# Tuning a helical minibinder against a 2Fe-2S domain protein

The target is a 2Fe-2S iron-sulfur cluster binding domain-containing protein from a Saprospiraceae bacterium. The sequence used here may be just one domain of it.

Target sequence: MEWLTVYIRDKNQIDHAIQIPNEASYSLMELLKASELPILGTCGGMALCASCHIYVHSENILPGMKDAEELLLDSLVNSQTNSRLSCQIPVGDYLDQLIIEIADQ

The site has two main parts. One is a cysteine-containing loop running from the target's Thr42 to Ser51, which includes the hydrophobic Met46 and Leu48. The other is a helical stretch around Leu71 to Ser75, leading into a loop at Leu76 and Val77. The target's C-terminal Asp104 and Gln105 lie alongside.

The starting design is an 87-residue minibinder with three helices: MELLIRRMEEAVEDFLENNKIEEAKKFLRDLYDFYSGEIDQLREALREDEGGGGGSRRRRRRLRRKIRFNEKMKNFLQSELERLERR

Predicted starting complex, target first:
Amino acid sequence: MEWLTVYIRDKNQIDHAIQIPNEASYSLMELLKASELPILGTCGGMALCASCHIYVHSENILPGMKDAEELLLDSLVNSQTNSRLSCQIPVGDYLDQLIIEIADQ
Amino acid sequence: MELLIRRMEEAVEDFLENNKIEEAKKFLRDLYDFYSGEIDQLREALREDEGGGGGSRRRRRRLRRKIRFNEKMKNFLQSELERLERR
């Protein structure tokens, strides 16, 4: 089983490094929650709210946003061009060395 | 907007098919609270932009558009909650 490293800045500006298994059946949000980081997943990862909102700071090429994710992010006061919903990002090789920041809601 | 509403309806339908009416209500309440909170933040941002002396008309227009979007979602969720609460 391959392991990936993700670097996270939480809402308290504290930096974390976590190891996640490279298992495509998981989303990034699910592995962040399993690591006990303070990320919300209010809607259960259905892309219906932005509680799993993150900013991507690294150059990783992630799967593209679907229409629902784009619409929801566009409705937010704090969305930026590097915004994603972590529940909409499946785990895959492209996550290795990812640097993200948990958005403050 | 219709895409998100359709997905919300599908999620509620799935809860109901599995006899999880209280989970459906919690799902809708959590979403309602999310959109309500976003409206509050957007309104605060709008007030700050207007008070900032010559703030951007484009930014104010964008904020108002976002408020209307979130208000429509909130109204839909309120209506769904009322429907489920009546049984």

Helix 1 of the binder touches the target's Asp67, Ala68 and Leu48, helix 2 runs from the cysteine loop to Val77, and helix 3 meets Ser75 and Leu76. Every structure and binding effect described here is inferred by computation, and none has been observed in an experiment. A script picks the mutations, and each mutant is made from the best design so far, the current lead, and compared with it. All mutated positions belong to the binder.

## Around the target's Ser75 and Met46

With Phe69→Ile, predicted binding to the target drops. In the starting design, Phe69 on helix 3 packs against the target's Ser75, whereas isoleucine only grazes it. Both side chains are hydrophobic, but isoleucine is shorter and branches close to the backbone, so it probably lacks the reach and broad face of the ring. The lead keeps Phe69.

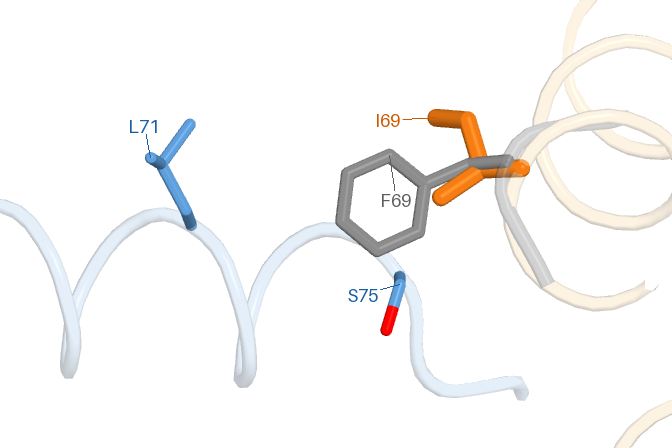
Phe69→Ile beside the target's Leu71 and Ser75, with the old side chain in gray, the new one in orange and target residues in blue. The close-ups each come from a single predicted structure, whose polar contacts are dashed; the text follows the consensus of the predictions, so the two can differ.

From what the model says, Phe27→Lys likely diminishes binding. Phe27, on helix 2, lies against the target's Met46 and Leu48, and lysine leaves both to touch Gly44. The binder's Phe15 picks up Met46 and its Phe34 reaches Gln105, but its Leu3, Asp30 and Leu31 lose the target's Ala68, Thr42 and Leu48, respectively. A flexible, charged side chain seems a poor cover for this greasy patch, and Phe27 stays.

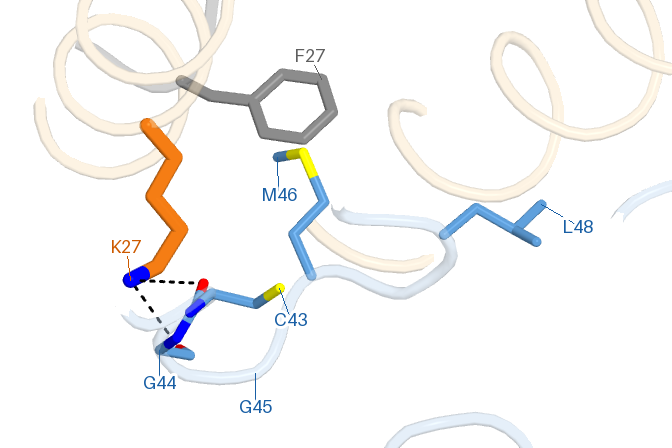
Phe27→Lys with the target's Cys43, Gly44, Gly45, Met46 and Leu48.

Asn70→Asp is predicted to render the binder less potent at binding the target. Asn70, on helix 3, forms a hydrogen bond with the backbone of the target's Ser75, while aspartate makes no lasting contact. Helix 2 contacts also shuffle, and the binder's Arg62 finds the backbone of Val77. Aspartate is nearly the same shape as asparagine but lacks its hydrogen-bond donor, which would matter if the partner is a backbone carbonyl.

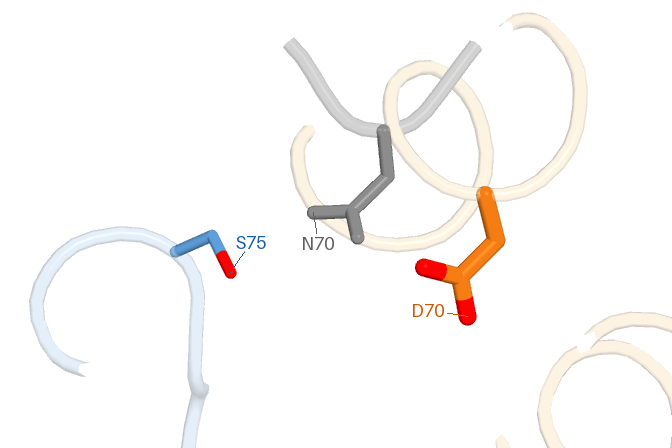
Asn70→Asp next to the target's Ser75.

On the prediction, I'd call Asn70→Ser a heavy loser for binding the target. The model cannot place this mutant with confidence, so there are no new contacts to inspect. Serine can donate a hydrogen bond, but it may be too short to reach Ser75 as asparagine does. The lead retains Asn70.

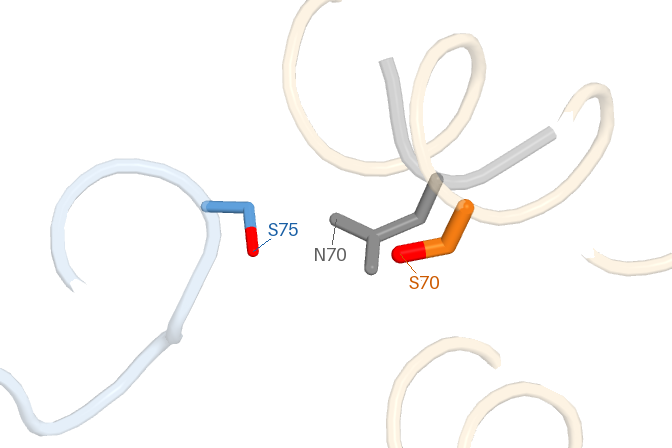
Position 70 of the binder, showing Asn70→Ser and the target's Ser75.

## Helix 2, from the target's Leu48 to Val77

Binding-wise, the Tyr35→Lys variant is predicted to be impaired. Tyr35 does two jobs, hydrogen bonding to the backbone of the target's Leu48 and packing against Leu72. The lysine mutant has no reliable docked arrangement. A plausible reading is that this spot suits a rigid hydrophobic ring with a polar tip, which a flexible chain ending in a charge cannot imitate.

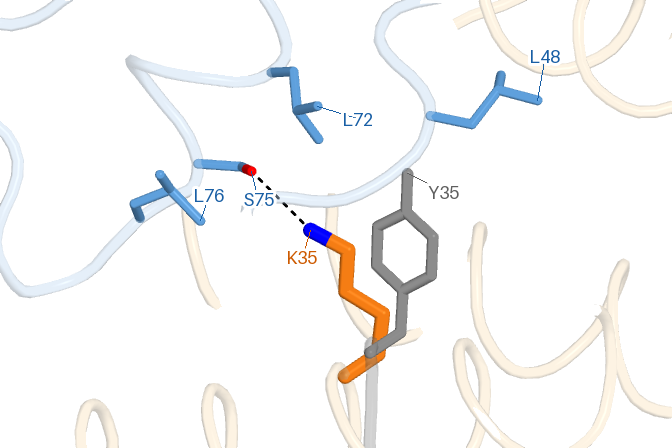
Tyr35→Lys among the target's Leu48, Leu72, Ser75 and Leu76.

Phe27→Tyr is likely a major setback for binding. The mutation adds only a hydroxyl to the ring that covers the target's Met46 and Leu48, yet the model no longer settles on a trustworthy complex. The hydroxyl may crowd the loop or be buried without a partner. Both replacements tried here introduce a polar group, which suggests that this patch prefers a wholly nonpolar side chain.

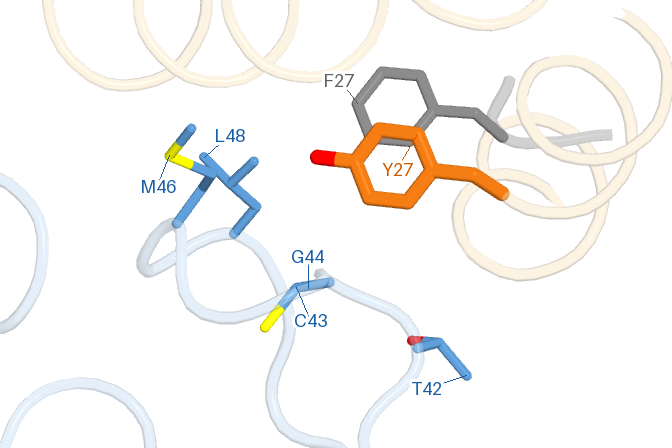
Phe27→Tyr near the target's Thr42, Cys43, Gly44, Met46 and Leu48.

Given Glu38→Phe, computed binding falls steeply. Glu38 packs against the target's Leu76 and hydrogen bonds to the backbone of Val77. Those hydrophobic neighbors might seem to invite a ring, but phenylalanine cannot make that bond and may be too bulky for the space. Its placement on the target is too uncertain to separate these explanations. The starting design remains the lead.

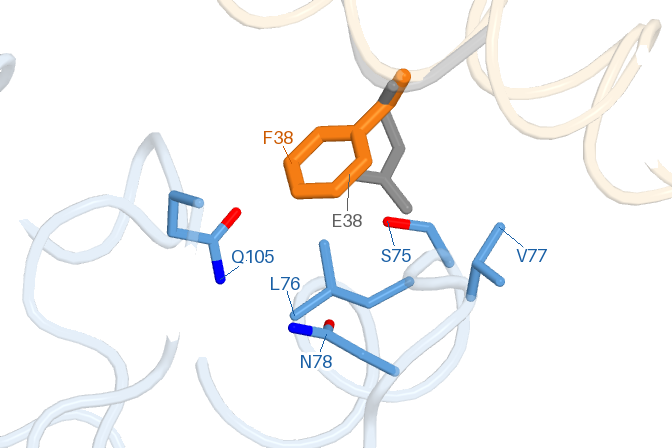
Glu38→Phe with the target's Ser75, Leu76, Val77, Asn78 and Gln105.

## Behind the interface and beside the target's Ala50

The model indicates that Met73→Ala likely enhances binding. Neither side chain at this helix 3 position holds a contact with the target, and the differences appear elsewhere. On helix 1, the binder's Leu3 and Leu4 let go of the target's Asp67–Ala68 patch, Leu4 packs against Leu48, and Arg7 hydrogen bonds to the backbone of Ala47. The binder's Phe34 also gains Ser51.

Alanine is small and favors helices, so it may let the bundle settle with helix 1 turned toward the cysteine loop. This mutant becomes the current lead, and Ala73 is carried forward.

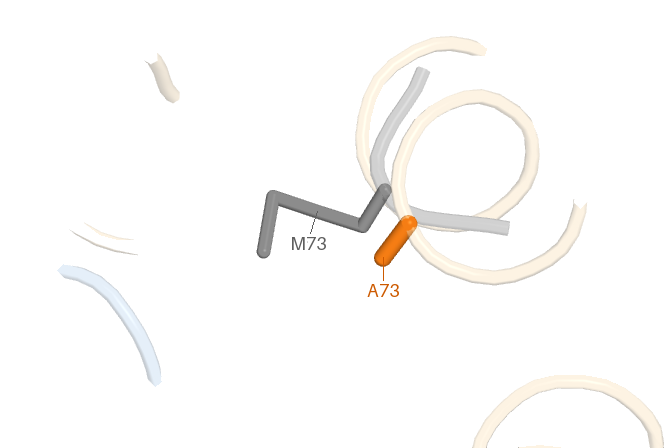
Met73→Ala, with no target residue near enough to be drawn.

Phe34→Tyr renders the binder more potent at binding the target, according to the prediction. The helix 2 ring still packs against the target's Cys49, Ala50 and Ser51, and the tyrosine adds a hydrogen bond to the backbone of Ala50. The binder's Leu31 gains Cys43, while its Glu38 and Gln41 lose their contacts with Val77.

Loops often leave backbone groups free to pair with a hydroxyl. The new bond may therefore contribute, though it arrives together with those other shifts. The current lead now carries Phe34→Tyr/Met73→Ala.

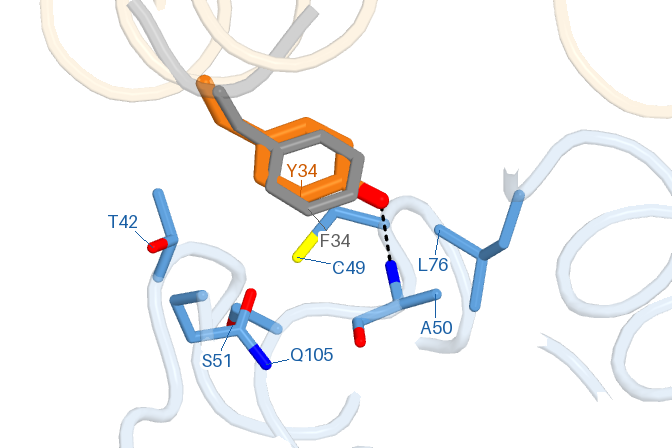
Phe34→Tyr with the target's Thr42, Cys49, Ala50, Ser51, Leu76 and Gln105.

## Helix 3 at the target's Asp74 to Val77

Going by the model, I'd call Lys66→Leu a loser for binding by a wide margin. Lys66 packs against the target's Ser75 and hydrogen bonds to the backbone of Leu76. Leucine touches Ser75 and Val77 but has no polar tip for that bond. The binder's Asn70 also loses its bond to Ser75, and its Glu38 comes off Leu76. Fresh contacts, from Arg7 and Leu31 to the target's Leu48 and from Arg62 to the Leu76 backbone, do not appear to compensate.

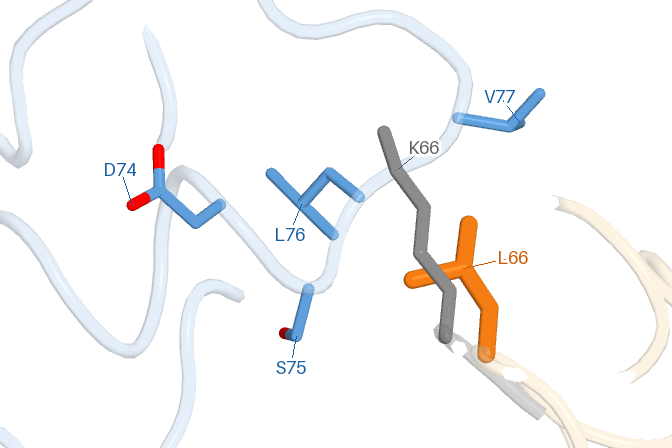
Lys66→Leu facing the target's Asp74, Ser75, Leu76 and Val77.

The Lys66→Met variant is severely impaired in modelled binding. Methionine is long and unbranched like lysine, and it packs against the target's Leu76 and Val77, but the backbone hydrogen bond is absent. Again the binder's Asn70 and Glu38 lose Ser75 and Leu76, and this time its Leu42 leaves Val77 too. Carbonyls at the end of a helix welcome a positively charged donor, which may be something hydrophobic packing cannot replace.

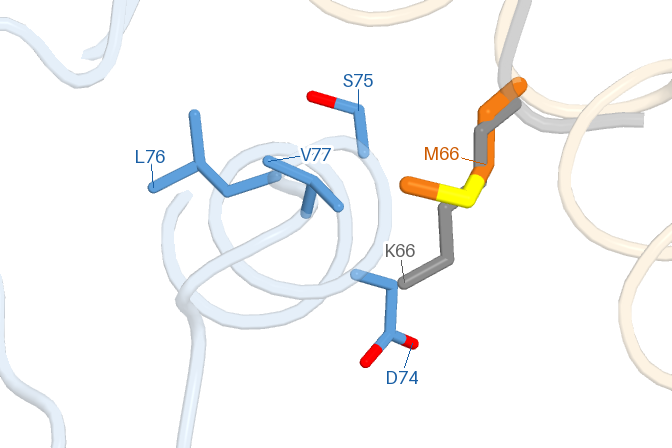
Lys66→Met with the target's Asp74 through Val77.

Lys66→Arg is likely a large setback for binding. Arginine preserves the packing against the target's Ser75 and the bond to the Leu76 backbone, and it adds both a backbone hydrogen bond and a salt bridge with Asp74. These contacts do not explain the result. Charge and hydrogen bonding alone are evidently insufficient, and the particular size and shape of lysine may matter as well. Lys66 stays.

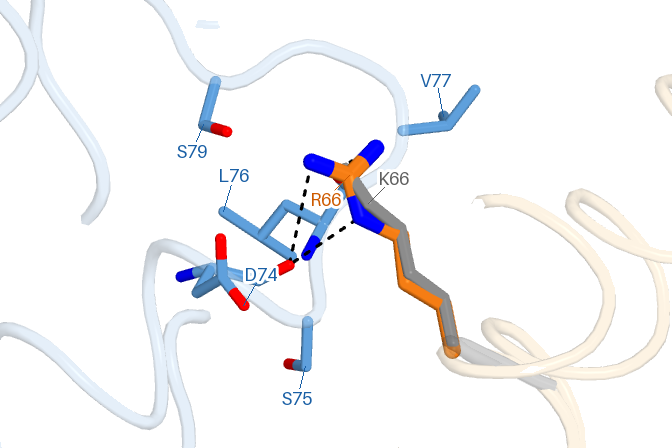
Lys66→Arg near the target's Asp74, Ser75, Leu76, Val77 and Ser79.

Given Asn70→Ser, now made in the Phe34→Tyr/Met73→Ala lead, predicted binding drops. The loss is less severe than in the starting design, and this time the contacts can be read: the bond to the target's Ser75 backbone disappears, and serine finds no stable substitute. Together with the aspartate mutant, this suggests that position 70 needs both the length and the donor group of asparagine, which is kept.

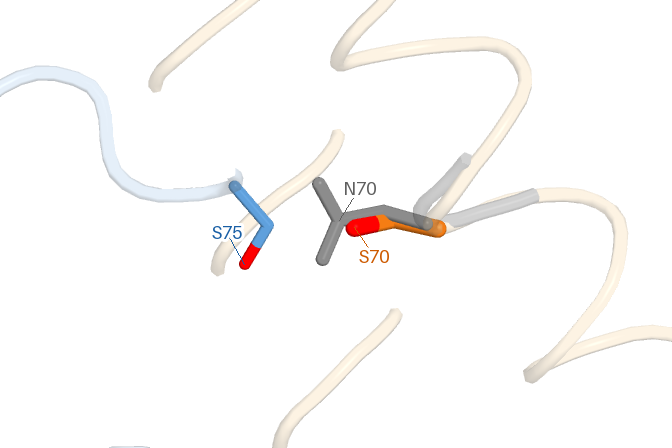
Asn70→Ser in the current lead, beside the target's Ser75.

## The target's cysteine loop and the binder's periphery

By the model's account, Tyr34→Trp likely has no real effect on binding. Tryptophan still covers the target's Cys49, Ala50 and Ser51 and extends to Leu76, but gives up the hydrogen bond to Ala50. The binder's Glu38 and Gln41 regain their contacts with Val77. There seems to be room for a larger ring, with gains and losses roughly cancelling, and the lead keeps Tyr34.

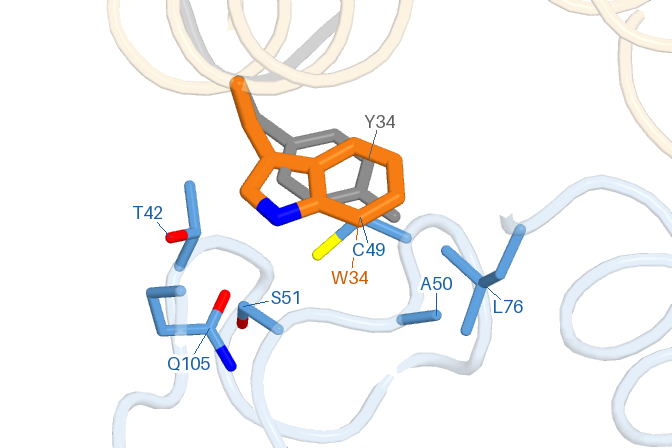
Tyr34→Trp among the target's Thr42, Cys49, Ala50, Ser51, Leu76 and Gln105.

Tyr34→Ala is expected to leave the binder neither more nor less potent at binding the target. Alanine makes no persistent contact, so both the ring's packing and its hydrogen bond are gone. Meanwhile the binder's Leu31 packs against the target's Leu48, and its Glu38 recovers the bond to Val77, which may offset the loss.

Neither the ring nor its bond to Ala50 therefore looks essential, and the contacts do not fully explain why phenylalanine fares worse than tyrosine when alanine does not. The lead is unchanged.

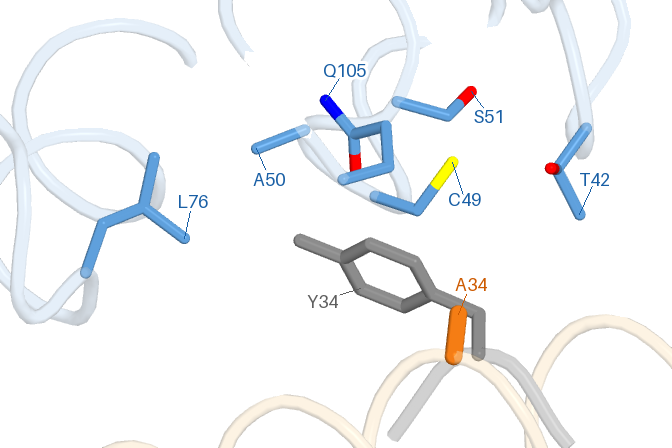
Tyr34→Ala with the target's Thr42, Cys49 to Ser51, Leu76 and Gln105.

I'd call Glu17→Arg neutral for predicted binding. This helix 1 position makes no regular contact with the target before or after the mutation. Reversing a charge so far from the site appears to matter little, and the mutation is not adopted.

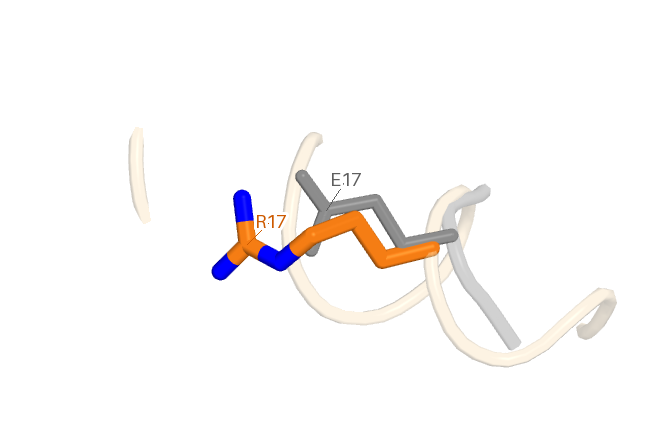
Glu17→Arg, where no target residue lies close enough to be shown.

In computed binding, the Leu31→Lys variant is badly impaired. Leu31, on helix 2, packs against the target's Cys43 and Cys49, and with lysine the model finds no convincing way to seat the binder. Pressing a charged group against this sulfur-rich surface would probably strip away its water without supplying a good partner. Leu31 is retained.

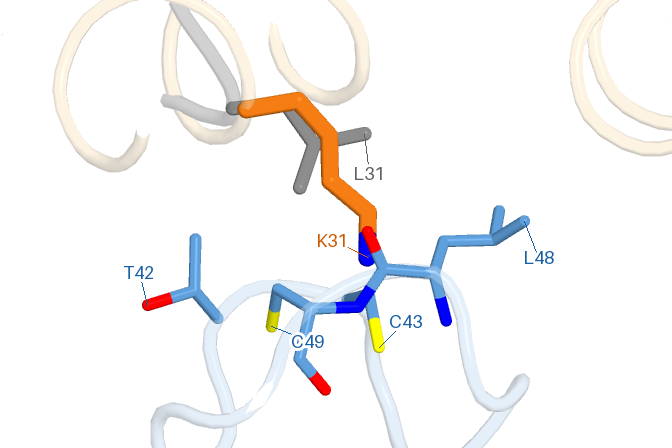
Leu31→Lys, laid onto the lead's pose, with the target's Thr42, Cys43, Leu48 and Cys49.

## Near the target's C-terminus

Gln41→Lys is likely an improvement in binding. In the current lead, Gln41 on helix 2 hydrogen bonds to the backbone of the target's Gln105. Lysine gives up that bond and only brushes Val77, Asp104 and Gln105, so direct contacts do not account for the gain. One possibility is a looser attraction between its positive charge and the acidic end of the target chain. Lys41 is carried forward.

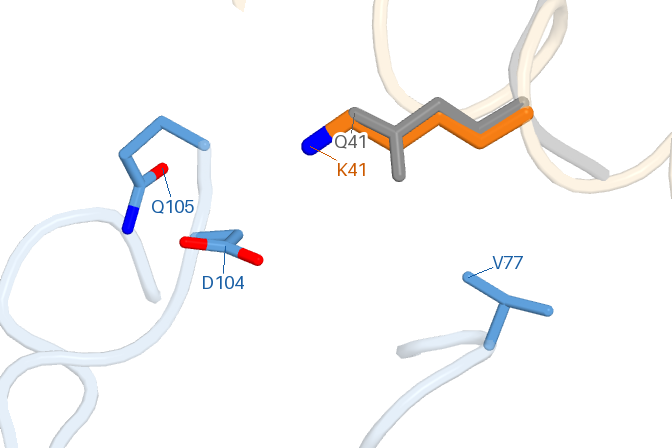
Gln41→Lys beside the target's Val77, Asp104 and Gln105.

## The resulting interface

The best design overall is Phe34→Tyr/Gln41→Lys/Met73→Ala. Its predicted binding is far better than that of the starting design, and its interface is modelled with confidence.

Final sequence: MELLIRRMEEAVEDFLENNKIEEAKKFLRDLYDYYSGEIDKLREALREDEGGGGGSRRRRRRLRRKIRFNEKAKNFLQSELERLERR

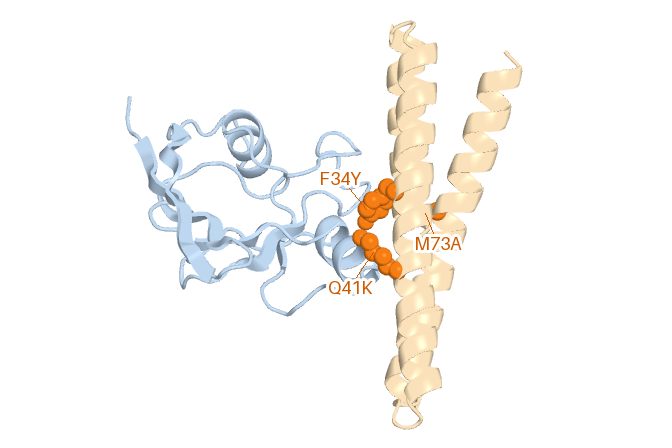
The whole final complex, with the target in pale blue, the binder in pale orange and the side chains that differ from the start as orange spheres.

## What this target wants from a binder

At the cysteine loop, the predictions favor nonpolar cover: the binder's Phe27 over the target's Met46 and Leu48, and Leu31 against Cys43, Leu48 and Cys49. The binder's Leu4 and Met8 also pack against Leu48, and Leu42 against Val77, though these positions are untested. Around this packing, the binder's Tyr35 bonds to the Leu48 backbone, and Arg7, also untested, bonds to that of Met46 and Ala47.

Where the target's helix ends, the predictions favor closely matched side chains: Lys66 for the backbone of Asp74 and Leu76, Asn70 for that of Ser75, and the Phe69 ring against Leu71 and Ser75. They also favor a small alanine at binder position 73 and lysine at 41. Position 34 is more forgiving, with tyrosine ahead of phenylalanine and about level with tryptophan and alanine.

The changes they disfavor are polar or charged groups at 27, lysine at 31 or 35, phenylalanine at 38 and isoleucine at 69. Every replacement tried at 66 and 70 also lowers predicted binding, even an arginine that adds a salt bridge.